Student: The target is the DUF1822 domain-containing protein from Coelosphaeriaceae, and the binder is a 79-residue minibinder. Every structure and binding outcome we discuss is computed, not measured.
Target sequence: MGDFLKSCSAIKACKRIMNMISKYEELCQVYAQARQASVESIEVCQGFAETFIAQMGLYFQCPIEIPSYSFDEQGSMHFYPALTLYADPLNPDEQQSELVVVSIALEKYEDCFGVTLFPWEDSFQIIENEVETFTPVYDYIFEKVKESYANSMIAVNNNTNKSIRNLGWDS
Starting binder: GEEERERRLREIAEIIAELYKSGRPEEAEEYLKDATTEDVKFVGKQINKNPNLTEEEKFKISMFLWPKMFKLYRKAKNQ

Student: The first candidate carries L65E and R74Y, both on the binder's helix 4. Do they leave the binding affinity intact?

Tutor: No, predicted affinity drops by a large margin, so the incumbent stays. Leu65 packs on the target's Trp169, while Arg74 only grazes Ser76 and Glu107. With both mutations, the binder has no reliable placement. A charged Glu probably suits the spot beside Trp169 poorly, though the pair isn't separated.

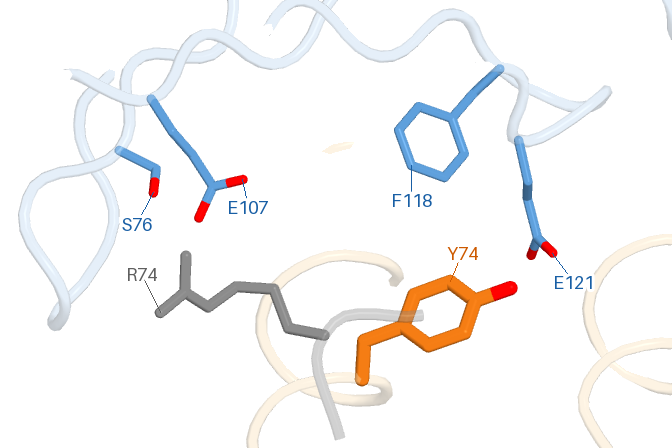
R74Y with the target's Ser76, Glu107, Phe118 and Glu121 in blue; the old side chain is gray, the new one orange, and the variant is laid onto the earlier pose. Here and below, any dashes link polar atoms that lie close in one sampled model; the text counts only contacts that most of the models share.

Student: Next are K45E on helix 3 and F59M on helix 4. Assuming this variant were built, would it beat the incumbent at binding the target?

Tutor: Probably not; it is predicted to fall short, and the incumbent stays. Lys45 packs on the target's Trp169 and Ser171 and hydrogen-bonds to the Ser171 backbone; Phe59 packs on Pro67 and Val101. Neither set of contacts can be counted on in the variant. K45E reverses a charge and F59M removes an aromatic ring, but which one hurts is unclear.

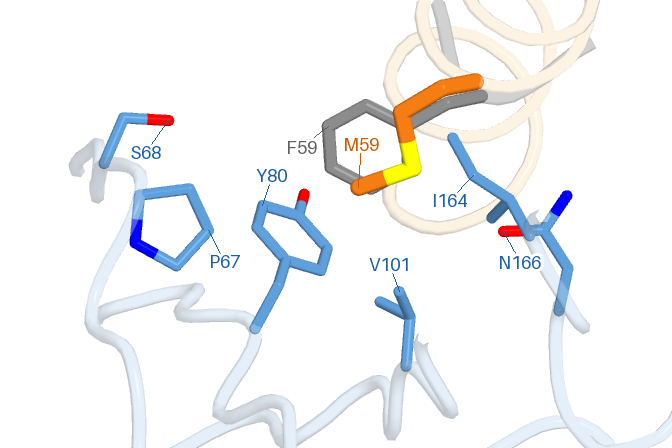
F59M, with the target's Pro67, Ser68, Tyr80, Val101, Ile164 and Asn166.

Student: Now E55R and F59V, both on helix 4. Is this candidate a stronger binder than the incumbent?

Tutor: Yes, it is predicted to be stronger, and both mutations carry forward. Glu55 packed on the target's Ser163 and Ile164 and bonded to the Ile164 backbone. Arg55 gains a salt bridge with Glu94 and hydrogen bonds to Ser97 and the Ser163 backbone, despite sitting near the like-charged Lys162. Val59 keeps Pro67 but gives up Val101. The pose also shifts: the binder's Lys45 loses its packing on Trp169 and Ser171, while Asn48 gains Ile164. The new charge pairing may help, but the two mutations aren't separated.

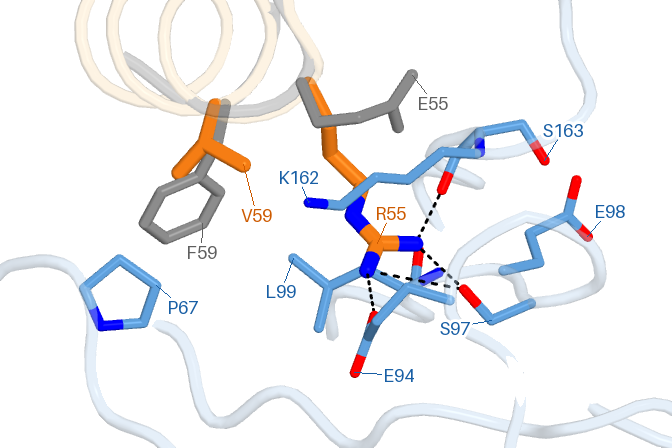
E55R and F59V, with the target's Pro67, Glu94, Ser97, Glu98, Leu99, Lys162 and Ser163, and the old binder laid onto the new pose.

Student: The next candidate pairs T37K on helix 3 with W66Y on helix 4. Could that cost the binder some of its grip on the target?

Tutor: Yes, the modelled grip loosens badly, and the incumbent stays. Thr37 has no steady contact to lose. Trp66 is a hub, packing on the target's Tyr80, Ser103, Phe118, Asn166 and Trp169. Tyr is aromatic too, but smaller, so it may fill that space less well here. That is only a guess, since the binder no longer docks convincingly.

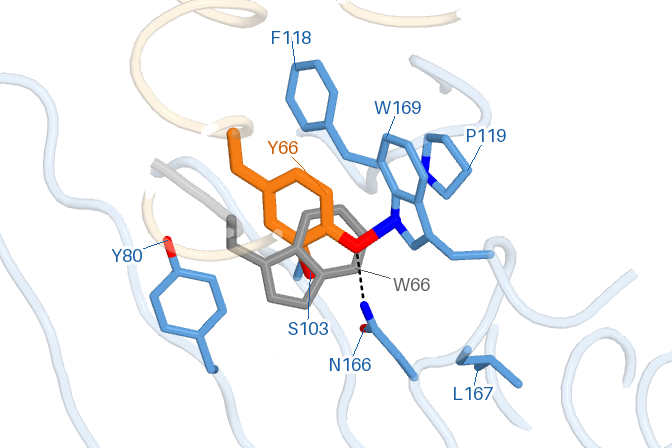
W66Y, with the target's Tyr80, Ser103, Phe118, Pro119, Asn166, Leu167 and Trp169.

Student: What about V59F together with W66Y? In terms of binding, is that an improvement or a regression over the incumbent?

Tutor: A regression, and a large one by prediction, so Val59 and Trp66 stay. Val59 touches only the target's Pro67, and Trp66 holds its broad set of contacts. Restoring the ring at 59 doesn't rescue this combination: the model finds no dependable pose, and the contacts don't explain why.

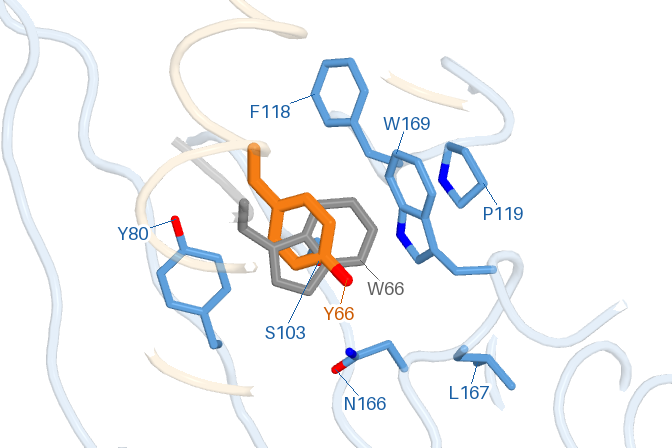
W66Y in the V59F, W66Y candidate, with the target's Tyr80, Ser103, Phe118, Pro119, Asn166, Leu167 and Trp169.

Student: M63I and M69Q change two helix 4 methionines. With them, is binding to the target tightened or loosened?

Tutor: Loosened, by the look of the prediction, and by a lot; the incumbent stays. Met63 packs on the target's Pro67, Ser68 and Tyr80, and Met69 packs on Trp169. No trustworthy interface remains. Polar Gln is probably a poor swap for a greasy side chain against Trp169, but M63I could share the blame.

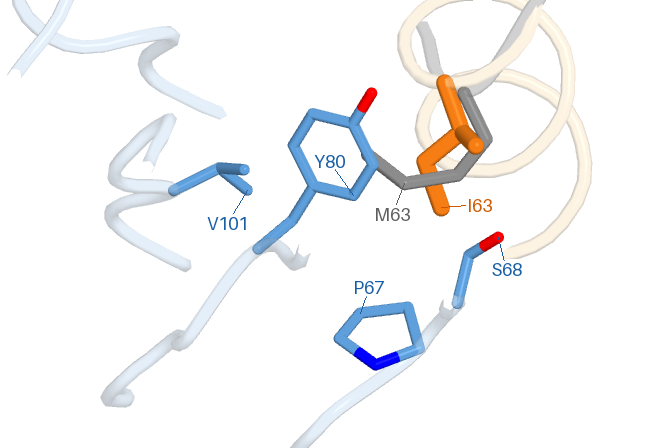
M63I, with the target's Pro67, Ser68, Tyr80 and Val101, and the variant laid onto the earlier pose.

Student: Four mutations now: K45R and N48T on helix 3, S62F and W66F on helix 4. Do they leave binding affinity intact?

Tutor: No, predicted affinity drops sharply, and none is kept. Lys45 now makes only marginal contact with the target's Trp169. Asn48 packs on Ile164 and hydrogen-bonds to Asn166, Ser62 also bonds to Asn166, and Trp66 packs across the centre. The variant has no credible pose. S62F removes a polar group facing Asn166, a plausible cost among four changes.

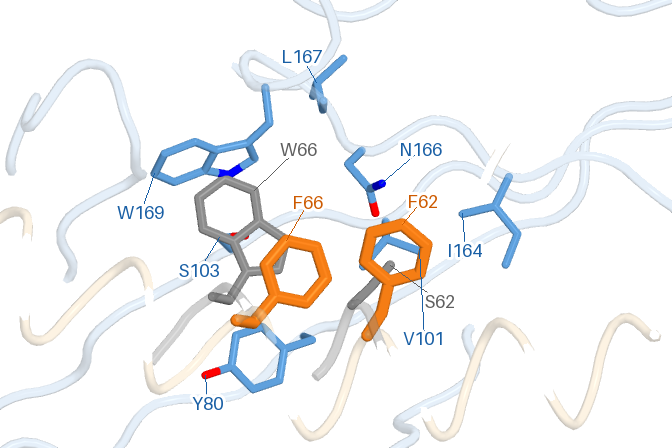
W66F and S62F, with the target's Tyr80, Val101, Ser103, Ile164, Asn166, Leu167 and Trp169.

Student: Another four: G44Q and N48D on helix 3, V59L and S62E on helix 4. Assuming the variant were built, would it beat the incumbent?

Tutor: Probably not; it is predicted to fall far short, and the incumbent stays. Gly44 has only a slight brush with the target's Trp169, and Val59 packs on Pro67. Asn48 and Ser62 both hydrogen-bond to Asn166, and Asn48 also packs on Ile164. The binding mode becomes uncertain. Two new negative charges where neutral polar groups sat may be unwelcome, but nothing isolates them.

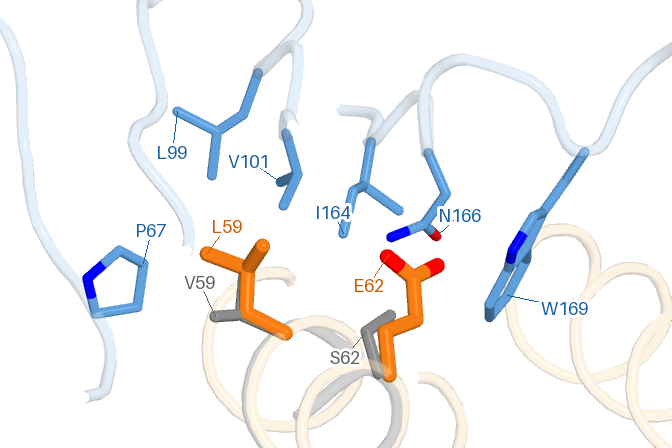
V59L and S62E, with the target's Pro67, Leu99, Val101, Ile164, Asn166 and Trp169, and the variant laid onto the earlier pose.

Student: Next, N48I on helix 3 with E56D, W66Y and R74S on helix 4. Is this candidate a stronger binder than the incumbent?

Tutor: No, it is predicted to be much weaker, and nothing carries forward. Asn48 bonds to the target's Asn166, Glu56 forms a salt bridge with Lys162, and Trp66 packs on the central cluster. Arg74 pairs with Asp72 and bonds to Gln74 and Ser76. The variant can't be placed with confidence. R74S discards a positive charge and N48I a polar group, so several losses may add up.

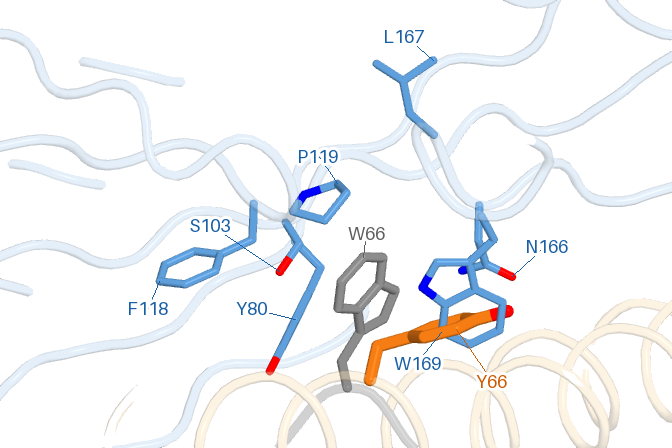
W66Y, with the target's Tyr80, Ser103, Phe118, Pro119, Asn166, Leu167 and Trp169, and the variant laid onto the earlier pose.

Student: V59F and W66Y return, now with P67Y and F70Y, all on helix 4. Could this cost the binder some of its grip?

Tutor: No, the modelled grip tightens greatly, and all four mutations carry forward. Phe59 now packs on the target's Pro67, Ser68, Tyr80, Val101 and Ile164, where Val59 reached only Pro67. Tyr66 keeps most of Trp66's packing and adds hydrogen bonds to Trp169 and the Leu167 backbone. Pro67 did little; Tyr67 packs on Asp72 and His78. Tyr70 keeps His78 and Phe118, and bonds to Asp72, Ser76 and Glu107. The pose shifts, and Arg55 loses Glu94 and Ser97. Since V59F with W66Y fails without the other two, P67Y, F70Y or both seem to matter, perhaps because tyrosine offers both a ring and a hydroxyl.

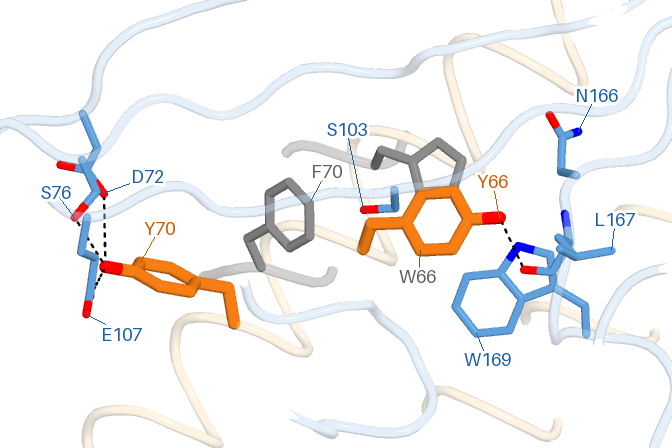
W66Y and F70Y, with the target's Asp72, Ser76, Ser103, Glu107, Asn166, Leu167 and Trp169.

Student: From that new incumbent, N48L on helix 3 and S62Q on helix 4. Is this an improvement or a regression?

Tutor: A regression, and a large one by prediction; the incumbent stays. Asn48 bonds to the target's Asn166 and packs on Trp169, while Ser62 bonds to both. The variant yields no firm pose. Leu can't hydrogen-bond through its side chain, which may hurt at 48. Gln can, so its larger size may be the trouble at 62.

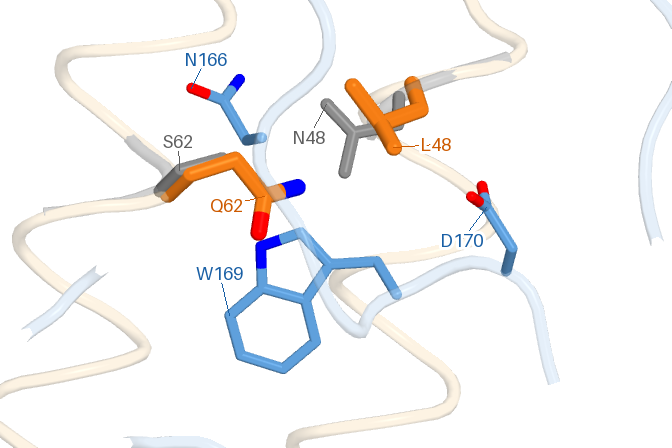
S62Q and N48L, with the target's Asn166, Trp169 and Asp170, and the variant laid onto the earlier pose.

Student: Y66I and Y70S replace two helix 4 tyrosines. Is binding to the target tightened or loosened?

Tutor: Loosened, by the look of the prediction, and heavily, so both tyrosines stay. Tyr66 packs on the target's Tyr80, Ser103, Phe118 and Trp169, with bonds to Trp169 and the Leu167 backbone. Tyr70 bonds to Asp72, Ser76 and Glu107 and packs on His78, Ala105 and Phe118. The interface can't be modelled reliably afterwards. Both mutations discard an aromatic ring, the likely common cost.

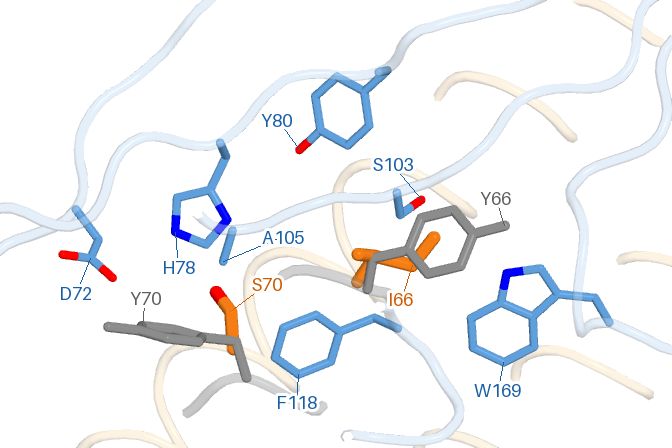
Y66I and Y70S, with the target's Asp72, His78, Tyr80, Ser103, Ala105, Phe118 and Trp169.

Student: Y66I appears again, this time with S62Y, also on helix 4. Does the pair leave binding affinity intact?

Tutor: No, predicted affinity falls steeply again, and the incumbent stays. Ser62 has its hydrogen bonds to the target's Asn166 and Trp169, and Tyr66 its packing and bonds nearby. Neither survives in a believable pose. Ile lacks Tyr66's ring and hydroxyl, while Tyr may be too bulky for Ser62's place; the shares are unknown.

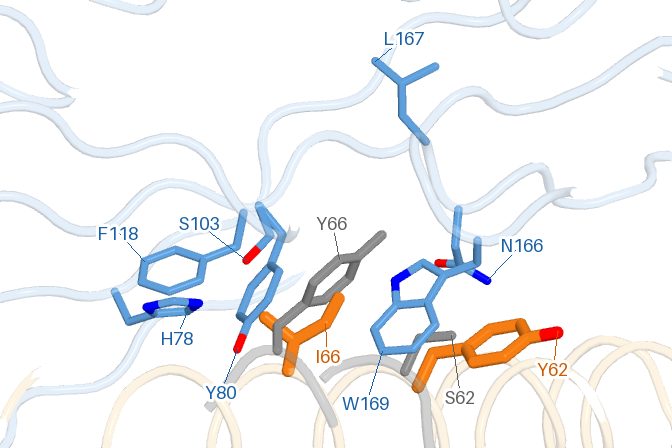
Y66I and S62Y, with the target's His78, Tyr80, Ser103, Phe118, Asn166, Leu167 and Trp169.

Student: M63L and Y67S are next, on helix 4. Assuming this variant were built, would it beat the incumbent?

Tutor: Probably not; it is predicted to fall far short, and neither mutation is kept. Here the new contacts can be read. Leu63 keeps the target's Tyr80 but loses Ser68. Ser67 gives up Asp72 and His78 for a faint touch on Tyr80, as expected of a much smaller side chain. Nearby, the binder's Lys58 loses Ile164 and Asn166.

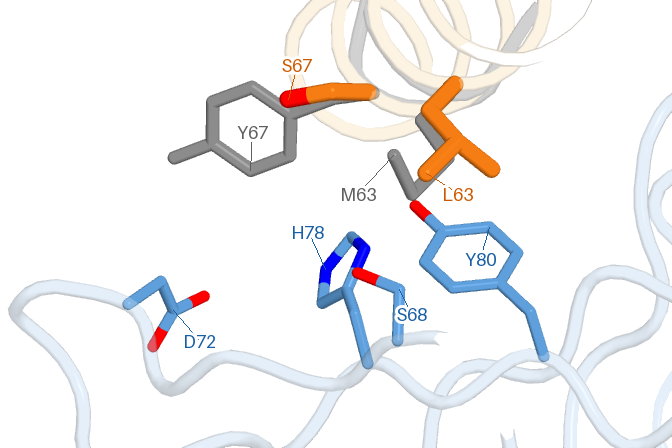
M63L and Y67S, with the target's Ser68, Asp72, His78 and Tyr80.

Student: Finally, T37K on helix 3 comes back, paired with R55N on helix 4. Is this candidate a stronger binder than the incumbent?

Tutor: Yes, it is predicted to be stronger, and both mutations carry forward. Thr37 scarcely meets the target's Glu121; Lys37 packs on it and forms a salt bridge. Arg55 bonds to the Lys162 backbone but sits near that residue's like charge. Asn55 keeps the bond, packs on Ser163 and Ile164, and removes the repulsion. Both changes make sense by charge, though neither is tested alone.

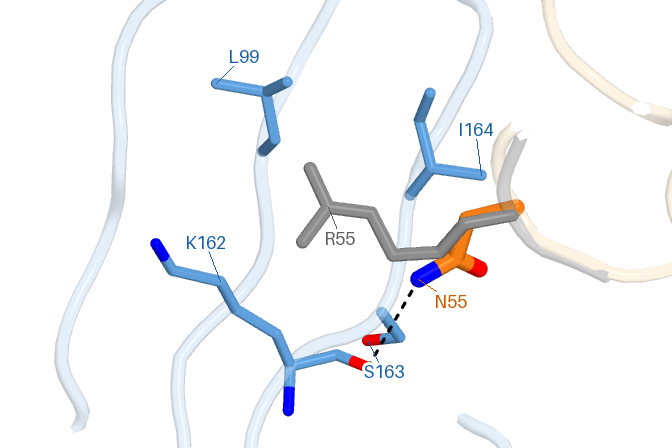
R55N, with the target's Leu99, Lys162, Ser163 and Ile164.

Student: So that last candidate is the overall best?

Tutor: Yes, and it is predicted to bind far better than the starting design.
Final binder: GEEERERRLREIAEIIAELYKSGRPEEAEEYLKDATKEDVKFVGKQINKNPNLTNEEKFKISMFLYYKMYKLYRKAKNQ

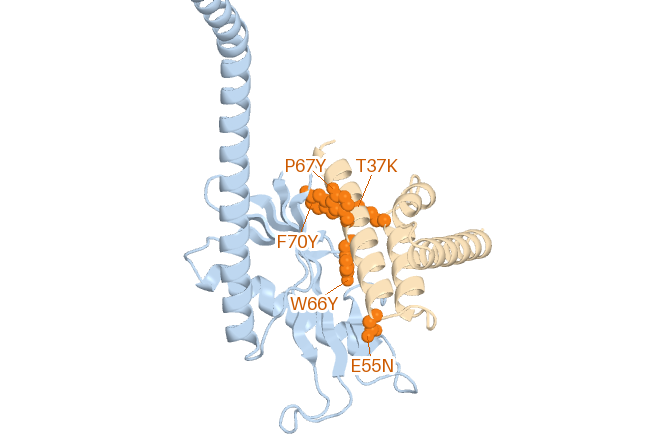
The whole final complex, with the target pale blue, the binder pale orange, and side chains that differ from the start shown as orange spheres.

Student: What does this target want from a binder?

Tutor: The predictions favor a helix 4 rich in aromatics. Phe59 covers the target's Pro67, Tyr80, Val101 and Ile164; Tyr66 sits among Tyr80, Phe118 and Trp169; Tyr67 meets Asp72 and His78; Tyr70 combines packing with bonds to Asp72, Ser76 and Glu107. Context matters, because W66Y fails in three earlier combinations and succeeds only alongside P67Y and F70Y. Tyr73, never varied, packs on Thr116, Phe118 and Glu121 and bonds to Ser123.

Student: And the other positions?

Tutor: Keep 63, 65 and 69 hydrophobic, as Met, Leu and Met; every replacement tried there fails, though always in company. Keep Asn48 and Ser62 small and polar, facing Asn166 and Trp169: greasy, charged or bulkier substitutes all sit in losing candidates. At 55, a neutral polar Asn looks best near Lys162. Positive charge suits 37, beside Glu121, and 74, where Arg pairs with Glu107 in the final design.

Student: What should be avoided?

Tutor: Avoid acidic side chains near Trp169 and Asn166, and avoid trading the central aromatics for small or aliphatic ones. Most of these mutations were tried in groups, so treat each lesson as a lead to test singly, not a settled rule.